Editing a nanobody against a PTS EIIB type-4 domain-containing protein

The target was a PTS EIIB type-4 domain-containing protein from Bacillota: MVKYLRVDERLLHGQVAVTWINQVSPTSILIANDEIMENEVAKMALKMVKPAGINLAIRSVDDGAKLLNDPRTEKLQVFVIVRTVQDALRLVRQTTGIQHINIGGIKKKEGSRLVGAAVYVNDDDIETIKKLVEEVGSVEFQMVPADTPKSAKNIL

The starting nanobody, numbered sequentially along its chain, was: QVKLEESGGGLVQAGGSLRLSCAASGSTDIIDSMGWFRQAPGKEREFVADIRWSGGSTYYADSVKGRFTIYRDNYKNTVYLQMNSLKPEDTAVYYCNAKFRFFDNEYWGQGTQVTVSS

Here is the predicted structure of the unmutated complex.
């Protein structure tokens, strides 16, 4: 089952491994991203930061959904990481049981504005986040576990 | 998480036999295969044998074919390596390995020493 779903522009990095993975204590990590499937160097870097004793899968978004939907993975506690809110919505729509989404970091880009501690969103991101709020209900901006979470429903 | 524990190593004379065991514990219902590798001093770790969990297909390194047999216990998450007609060149630390469906990492035991004296 999906224990936690995080949007993070850097996917898995040392801060996520030290803070969020320790806080959530999953059995397994799924990194779901289409672009990384063609980048062996980036996949190697993600494998190097994986915490010891935790399973890791790096998959496309669609193949990640297939992993999450397989009955043999039901007893696993999966921490899911996607790069974008658009990919989070794709995953939510192909799976069941995702009840919480954390938006950790989205870098500044053209047309973006700050809505969380380090979360910059453009109009497309805002539209997607509103769909996530409607379909999941619990969508929060929070960079690290020590931060007070900010509900997307209240800000957008 | 998965833990692998090897046992059954030891000292044996050339021509003798040993049986290695590897017990898997933890989240084992997604095992794809288990097997054995070995590493002699100053050499790289090399493949010895593997068994697929579905269907029970086995595969062996050429250097051990006909002498070693890998099999599993149907009631436990345990794999065995029966090693017959042992030679001094079989001397190594033997490592259990497990590969799981869905995940990109694999698991290793801590190893068990096999020493074949002439």
């Amino acid at each position: 089952m999906v224990k936690y779903l995080r949007v993070d522009e850097r996917l898995l990095h040392g801060q996520v491994a030290v803070t969020w993975i320790n806080q959530v204590s999953p059995t397994s990590i799924l990194i779901a991203n289409d672009e990384i499937m063609e980048n062996e160097v980036a996949k190697m870097a993600l494998k190097m930061v994986k915490p010891a004793g935790i399973n890791l899968a790096i998959r496309s978004v669609d193949d990640g959904a297939k992993l999450l939907n397989d009955p043999r993975t039901e007893k696993l506690q999966v921490f899911v990481i996607v790069r974008t809110v658009q990919d989070a919505l794709r995953l939510v729509r192909q799976t069941t049981g995702i009840q919480h989404i954390n938006i950790g970091g989205i870098k500044k880009k053209e047309g973006s504005r700050l809505v969380g501690a380090a979360v910059y969103v453009n109009d497309d991101d805002i539209e997607t986040i509103k769909k996530l709020v409607e379909e999941v209900g619990s969508v929060e901006f929070q960079m690290v576990p020590a931060d007070t979470p900010k509900s997307a429903k209240n800000i957008l | 998480q998965v833990k692998l524990e090897e046992s059954g190593g030891g000292l044996v004379q050339a021509g003798g036999s040993l049986r290695l065991s590897c017990a898997a514990s933890g989240s084992t219902d997604i095992i794809d295969s288990m097997g054995w590798f070995r590493q002699a001093p100053g050499k790289e770790r090399e493949f010895v044998a593997d068994i697929r969990w579905s269907g029970g297909s086995t595969y062996y390194a050429d250097s051990v074919k006909g002498r070693f047999t890998i099999y599993r216990d149907n009631y436990k998450n345990t794999v065995y390596l029966q090693m017959n007609s042992l030679k001094p060149e079989d001397t190594a630390v033997y490592y259990c390995n497990a590969k799981f469906r869905f995940f990109d990492n694999e698991y290793w035991g801590q190893g068990t020493q096999v020493t074949v004296s002439s």

All structures and outcomes here were computed predictions, not measurements.

The first variant changed F to D at position 103, in the binder's CDR3, and predicted binding was far weaker. F103 had rested against target S28, N55, L56, A57 and L76, whereas the aspartate variant could not be placed reliably. A small, charged side chain was probably a poor match for that partly hydrophobic patch.

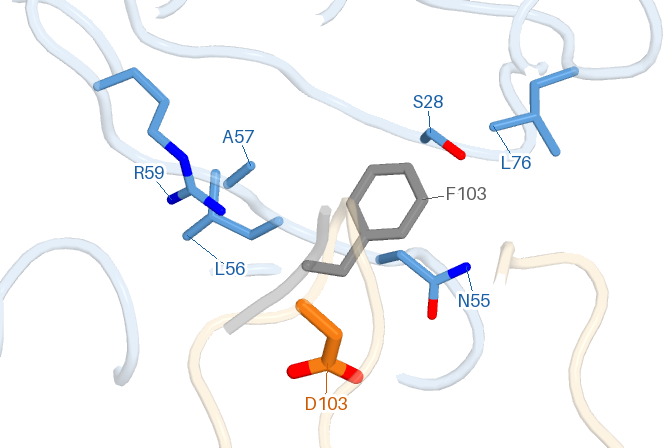
F to D at position 103 near target N55, L56 and L76, with the old side chain gray, the new one orange and target residues blue. Throughout, dashed lines are the polar contacts of just the one model drawn; a bond that most other predictions lack is treated as absent in the text.

Changing D to F at position 104 gave a predicted loss. Binder D104 had paired backbones with target L56, hydrogen-bonded to the I58 backbone and formed a salt bridge with R59. The new pose was uncertain, but phenylalanine had no charge to offer that arginine.

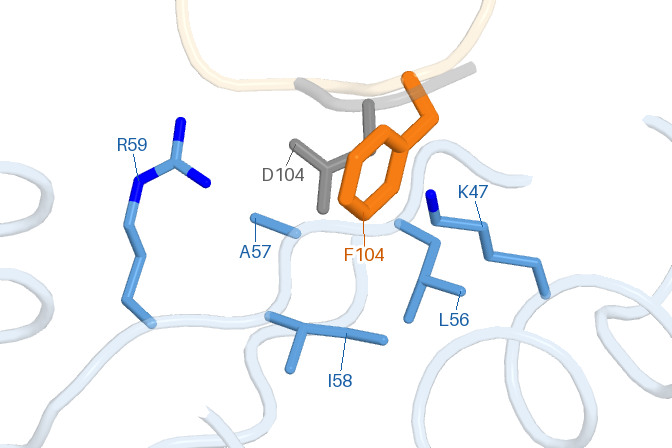
D to F at position 104, beside target L56, I58 and R59.

With N to Q at position 105, predicted affinity was lower. Binder N105 had touched target N55 and hydrogen-bonded to both it and the L56 backbone. No dependable pose emerged for glutamine, whose extra carbon may have carried the same amide past those partners.

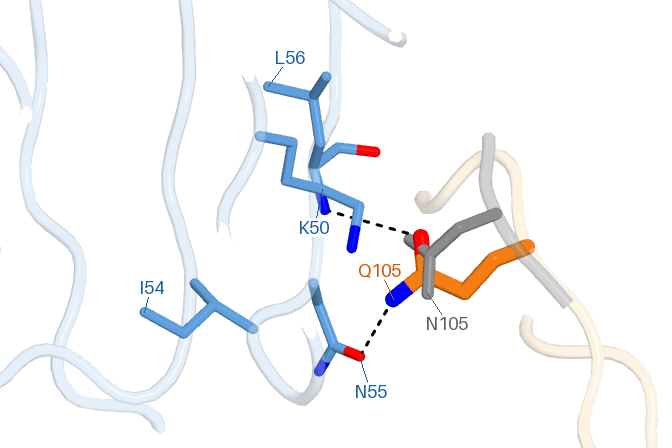
N to Q at position 105, with target N55 and L56.

The edit R to G at position 101, also in CDR3, ranked far lower. Binder R101 had leaned on target R72 despite their like charges, and the glycine variant had no clear placement. Any relief from repulsion was perhaps outweighed by a more flexible loop.

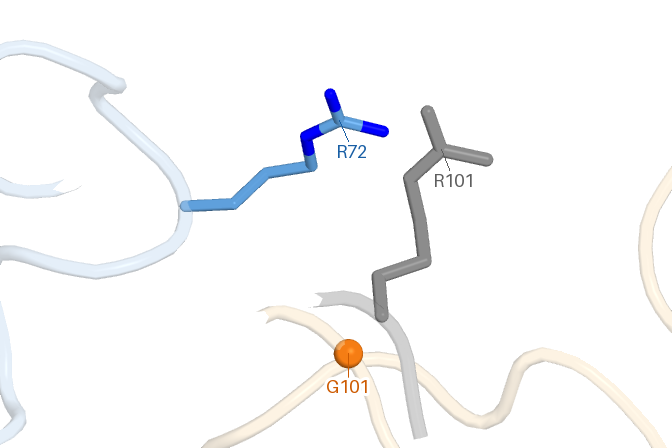
R to G at position 101, overlaid on the earlier design's pose near target R72.

In CDR1, I to L at position 30 brought a predicted gain. Binder I30 had contacted target R72, while L30 settled against target L76. The different branching may have allowed a better fit between hydrophobic side chains. This variant replaced the starting design as the template, the running best that received further edits.

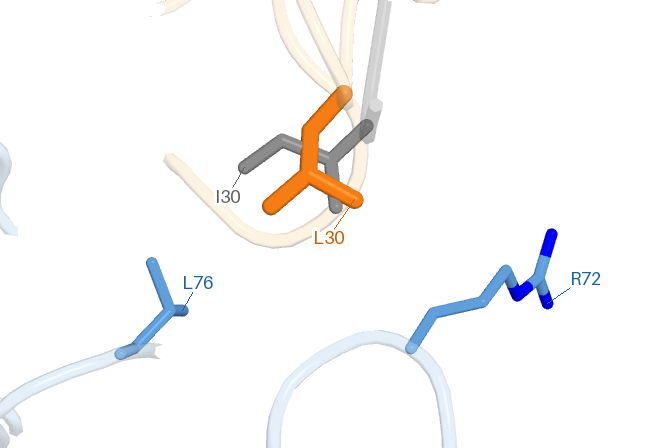
I to L at position 30, near target R72 and L76.

Swapping F to L at position 103 caused a large predicted loss. The template's ring lay against target S28, N55, L56 and L76, and the leucine variant's position was unresolved. With both aspartate and leucine faring badly, the patch seemed to need a broad aromatic surface beyond simple hydrophobicity.

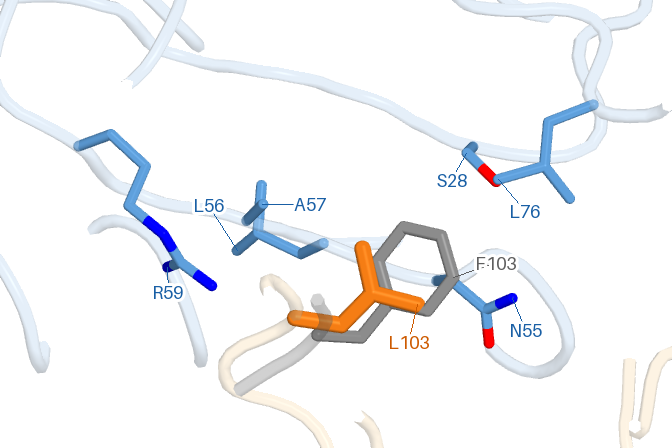
F to L at position 103, with target S28, N55, L56 and L76.

Predicted binding was weaker after F to Y at position 102, in CDR3. Tyrosine kept the backbone hydrogen bond to target R59 and the contacts with L67, D70 and T73, traded R72 for K66, and hydrogen-bonded to D70. Binder L30 moved from target L76 to T73, and binder F103 picked up target L67. Accommodating the hydroxyl may have cost more than its hydrogen bond returned.

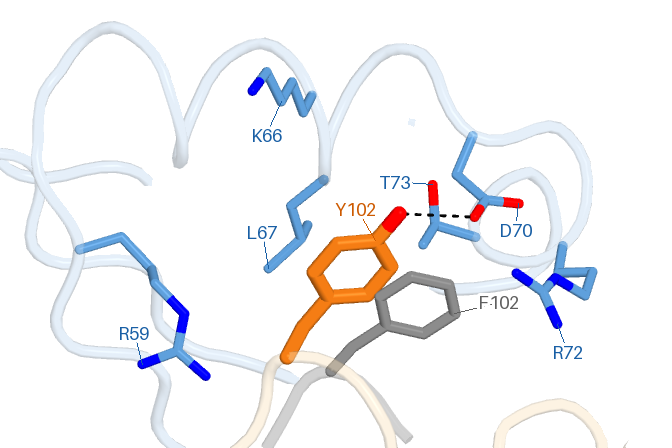
F to Y at position 102, among target K66, L67, D70, R72 and T73.

The variant with D to E at position 104 ranked far lower. It yielded no trustworthy pose, although it kept the charge that D104 had paired with target R59. Aspartate's shorter reach probably mattered so close to the backbone of target L56 and I58.

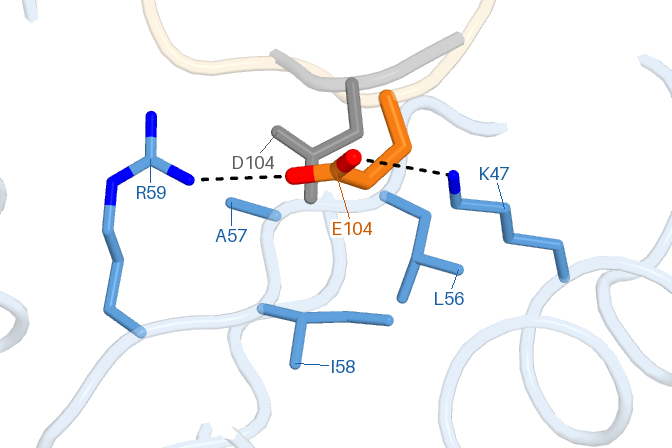
D to E at position 104, beside target L56, I58 and R59.

At the end of CDR3, Y to T at position 107 left predicted affinity about the same. Tyrosine had hydrogen-bonded to target N55, while threonine made no consistent contact, suggesting that this bond contributed little. The template kept Y107.

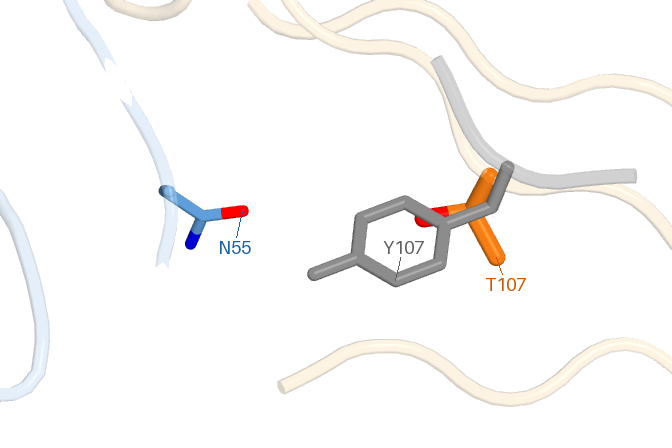
Y to T at position 107, near target N55.

With Y to H at position 107, predicted binding was stronger. Histidine retained the hydrogen bond to target N55 and added contact with G53. Elsewhere, binder V2 formed a backbone hydrogen bond with target G53, binder S27 met target T27, and binder F100 met target N55. Binder R101 stopped packing against target R72, and binder N105 lost its hydrogen bond to target N55. A ring smaller than tyrosine's may have let the nanobody sit closer while still reaching the target, as threonine had not. This became the template.

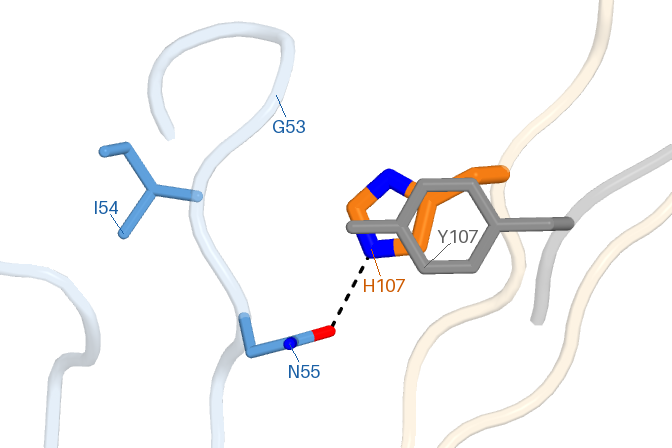
Y to H at position 107, with target G53, I54 and N55.

Changing D to S at position 29, in CDR1, made no real difference to the ranking. Aspartate had only grazed target K75, and serine only brushed target L76, so the position appeared peripheral. D29 stayed in the template.

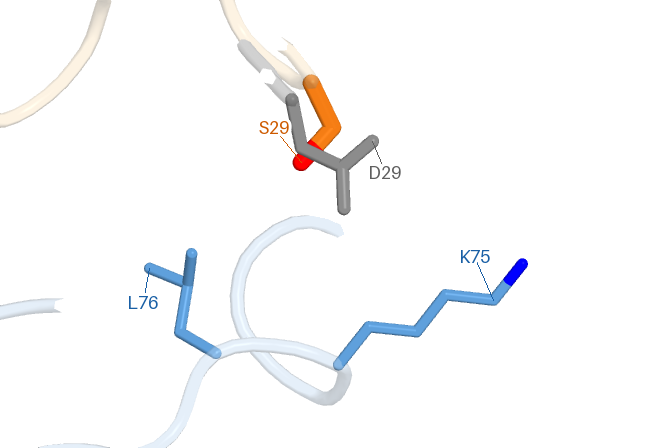
D to S at position 29, near target K75 and L76.

Predicted affinity was much lower with F to T at position 100, in CDR3. Binder F100 had lain against target N55, and the threonine variant could not be positioned with confidence. That contact alone hardly explained so large a drop; the ring may also have supported the loop's shape.

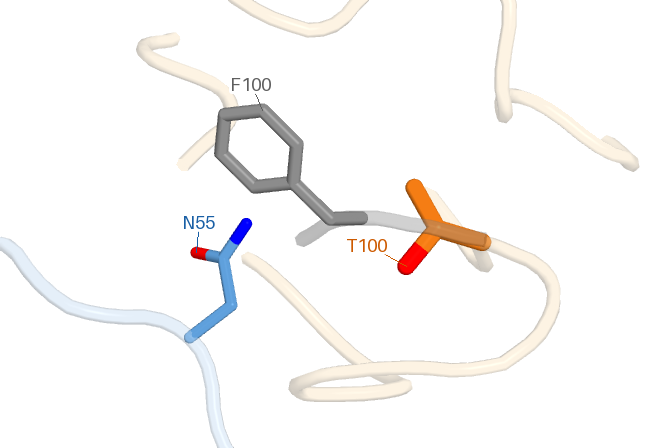
F to T at position 100, beside target N55.

The edit R to Y at position 101 left predicted binding essentially unchanged. It removed the positive charge near target R72, but tyrosine found no lasting partner. Arginine therefore seemed replaceable, which fitted a flexibility problem with glycine. The edit was not carried forward.

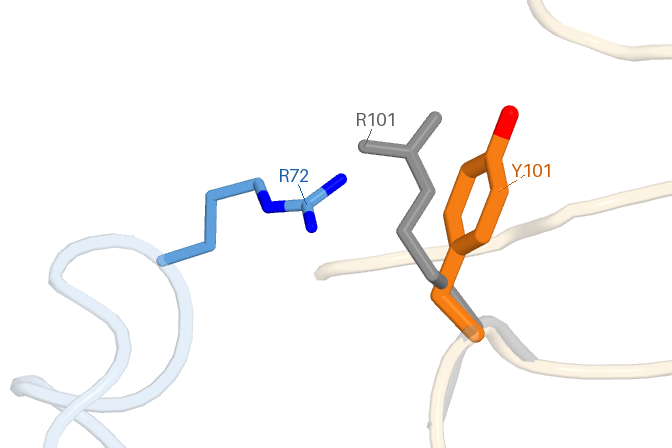
R to Y at position 101, near target R72.

A variant with D to K at position 29 ranked about level with the template and was not kept. Lysine, like aspartate, only skimmed target K75. Tolerance of a charge reversal suggested little electrostatic contribution from this position.

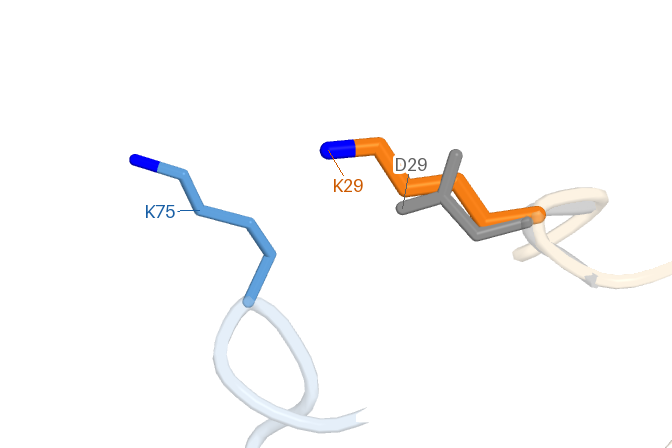
D to K at position 29, near target K75.

Also in CDR1, S to R at position 27 produced a predicted loss. Both side chains touched target T27, so the contacts did not explain the difference.

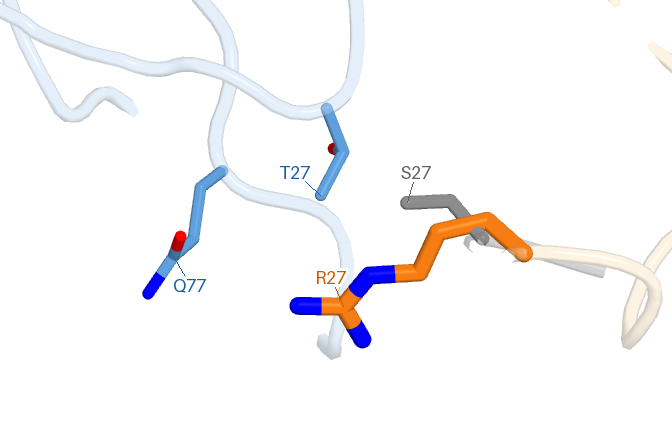
S to R at position 27, with target T27 and Q77.

After D to K at position 104, predicted binding was far weaker. No reliable pose was found, but the edit put a positive charge where aspartate had bridged to target R59, making repulsion plausible. Taken with phenylalanine and glutamate, it pointed to a need for both short length and negative charge.

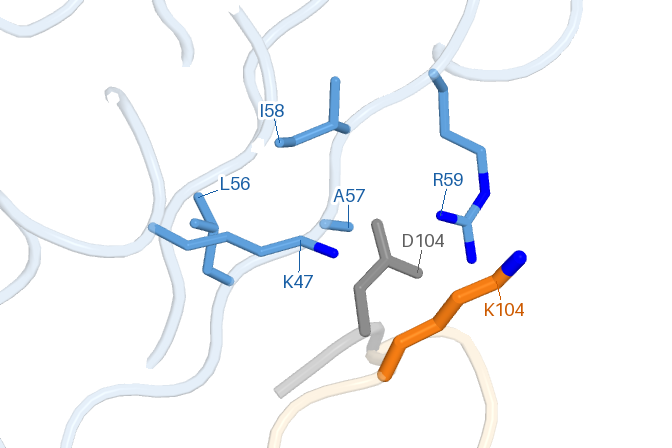
D to K at position 104, beside target L56, I58 and R59.

Changing R to E at position 101 gave higher predicted affinity. Where arginine had placed a like charge beside target R72, glutamate formed a salt bridge with it. Since neutral tyrosine had changed little, the gain probably came from the added attraction more than from removing repulsion. The template now carried E101.

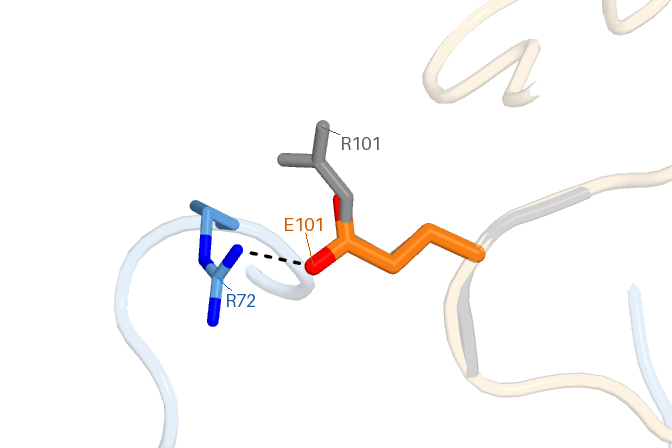
R to E at position 101, near target R72.

The variant with L to F at position 30 ranked lower. Leucine contacted target R72 and L76 in this template; phenylalanine kept both and added K75, which also formed a salt bridge with binder D29. However, binder S27 lost target T27, and binder F102 lost target L67. The bulkier ring may have gained contacts at the edge by unsettling more useful ones.

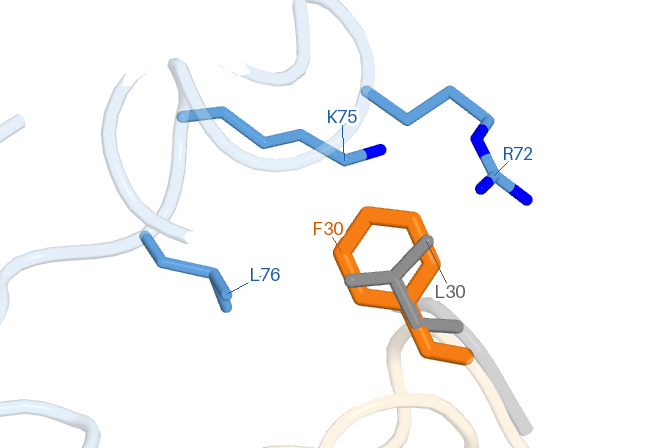
L to F at position 30, with target R72, K75 and L76.

The best design overall combined I to L at position 30, Y to H at position 107 and R to E at position 101. It ranked far higher than the start, and its interface was predicted with confidence.

Its sequence was: QVKLEESGGGLVQAGGSLRLSCAASGSTDLIDSMGWFRQAPGKEREFVADIRWSGGSTYYADSVKGRFTIYRDNYKNTVYLQMNSLKPEDTAVYYCNAKFEFFDNEHWGQGTQVTVSS

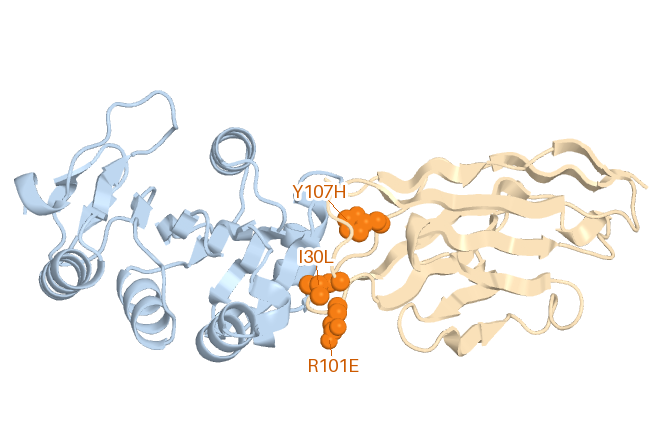
The final complex, with the target pale blue, the binder pale orange and side chains that differed from the start as orange spheres.

The predictions favored a binder whose CDR3 carried the interface along the target strand from N55 to R59. They preferred phenylalanine at binder positions 100, 102 and 103, against target N55, the L67 to T73 surface and the patch around L56 and L76, respectively. They also preferred short polar side chains next door: binder D104 for target R59 and the strand backbone, and binder N105 for the neighboring backbone. Around that core, predicted binding benefited from an acidic residue at binder position 101 facing target R72, a medium-sized leucine at 30 against target L76, and a compact, polar histidine ring at 107 beside target G53 and N55. Binder position 29 tolerated each charge tried.

On the binder, the predictions argued against removing the rings at 100 or 103, adding a hydroxyl at 102, lengthening 104 or 105, or dropping the negative charge at 104. They likewise disfavored glycine at 101, arginine at 27 and phenylalanine at 30.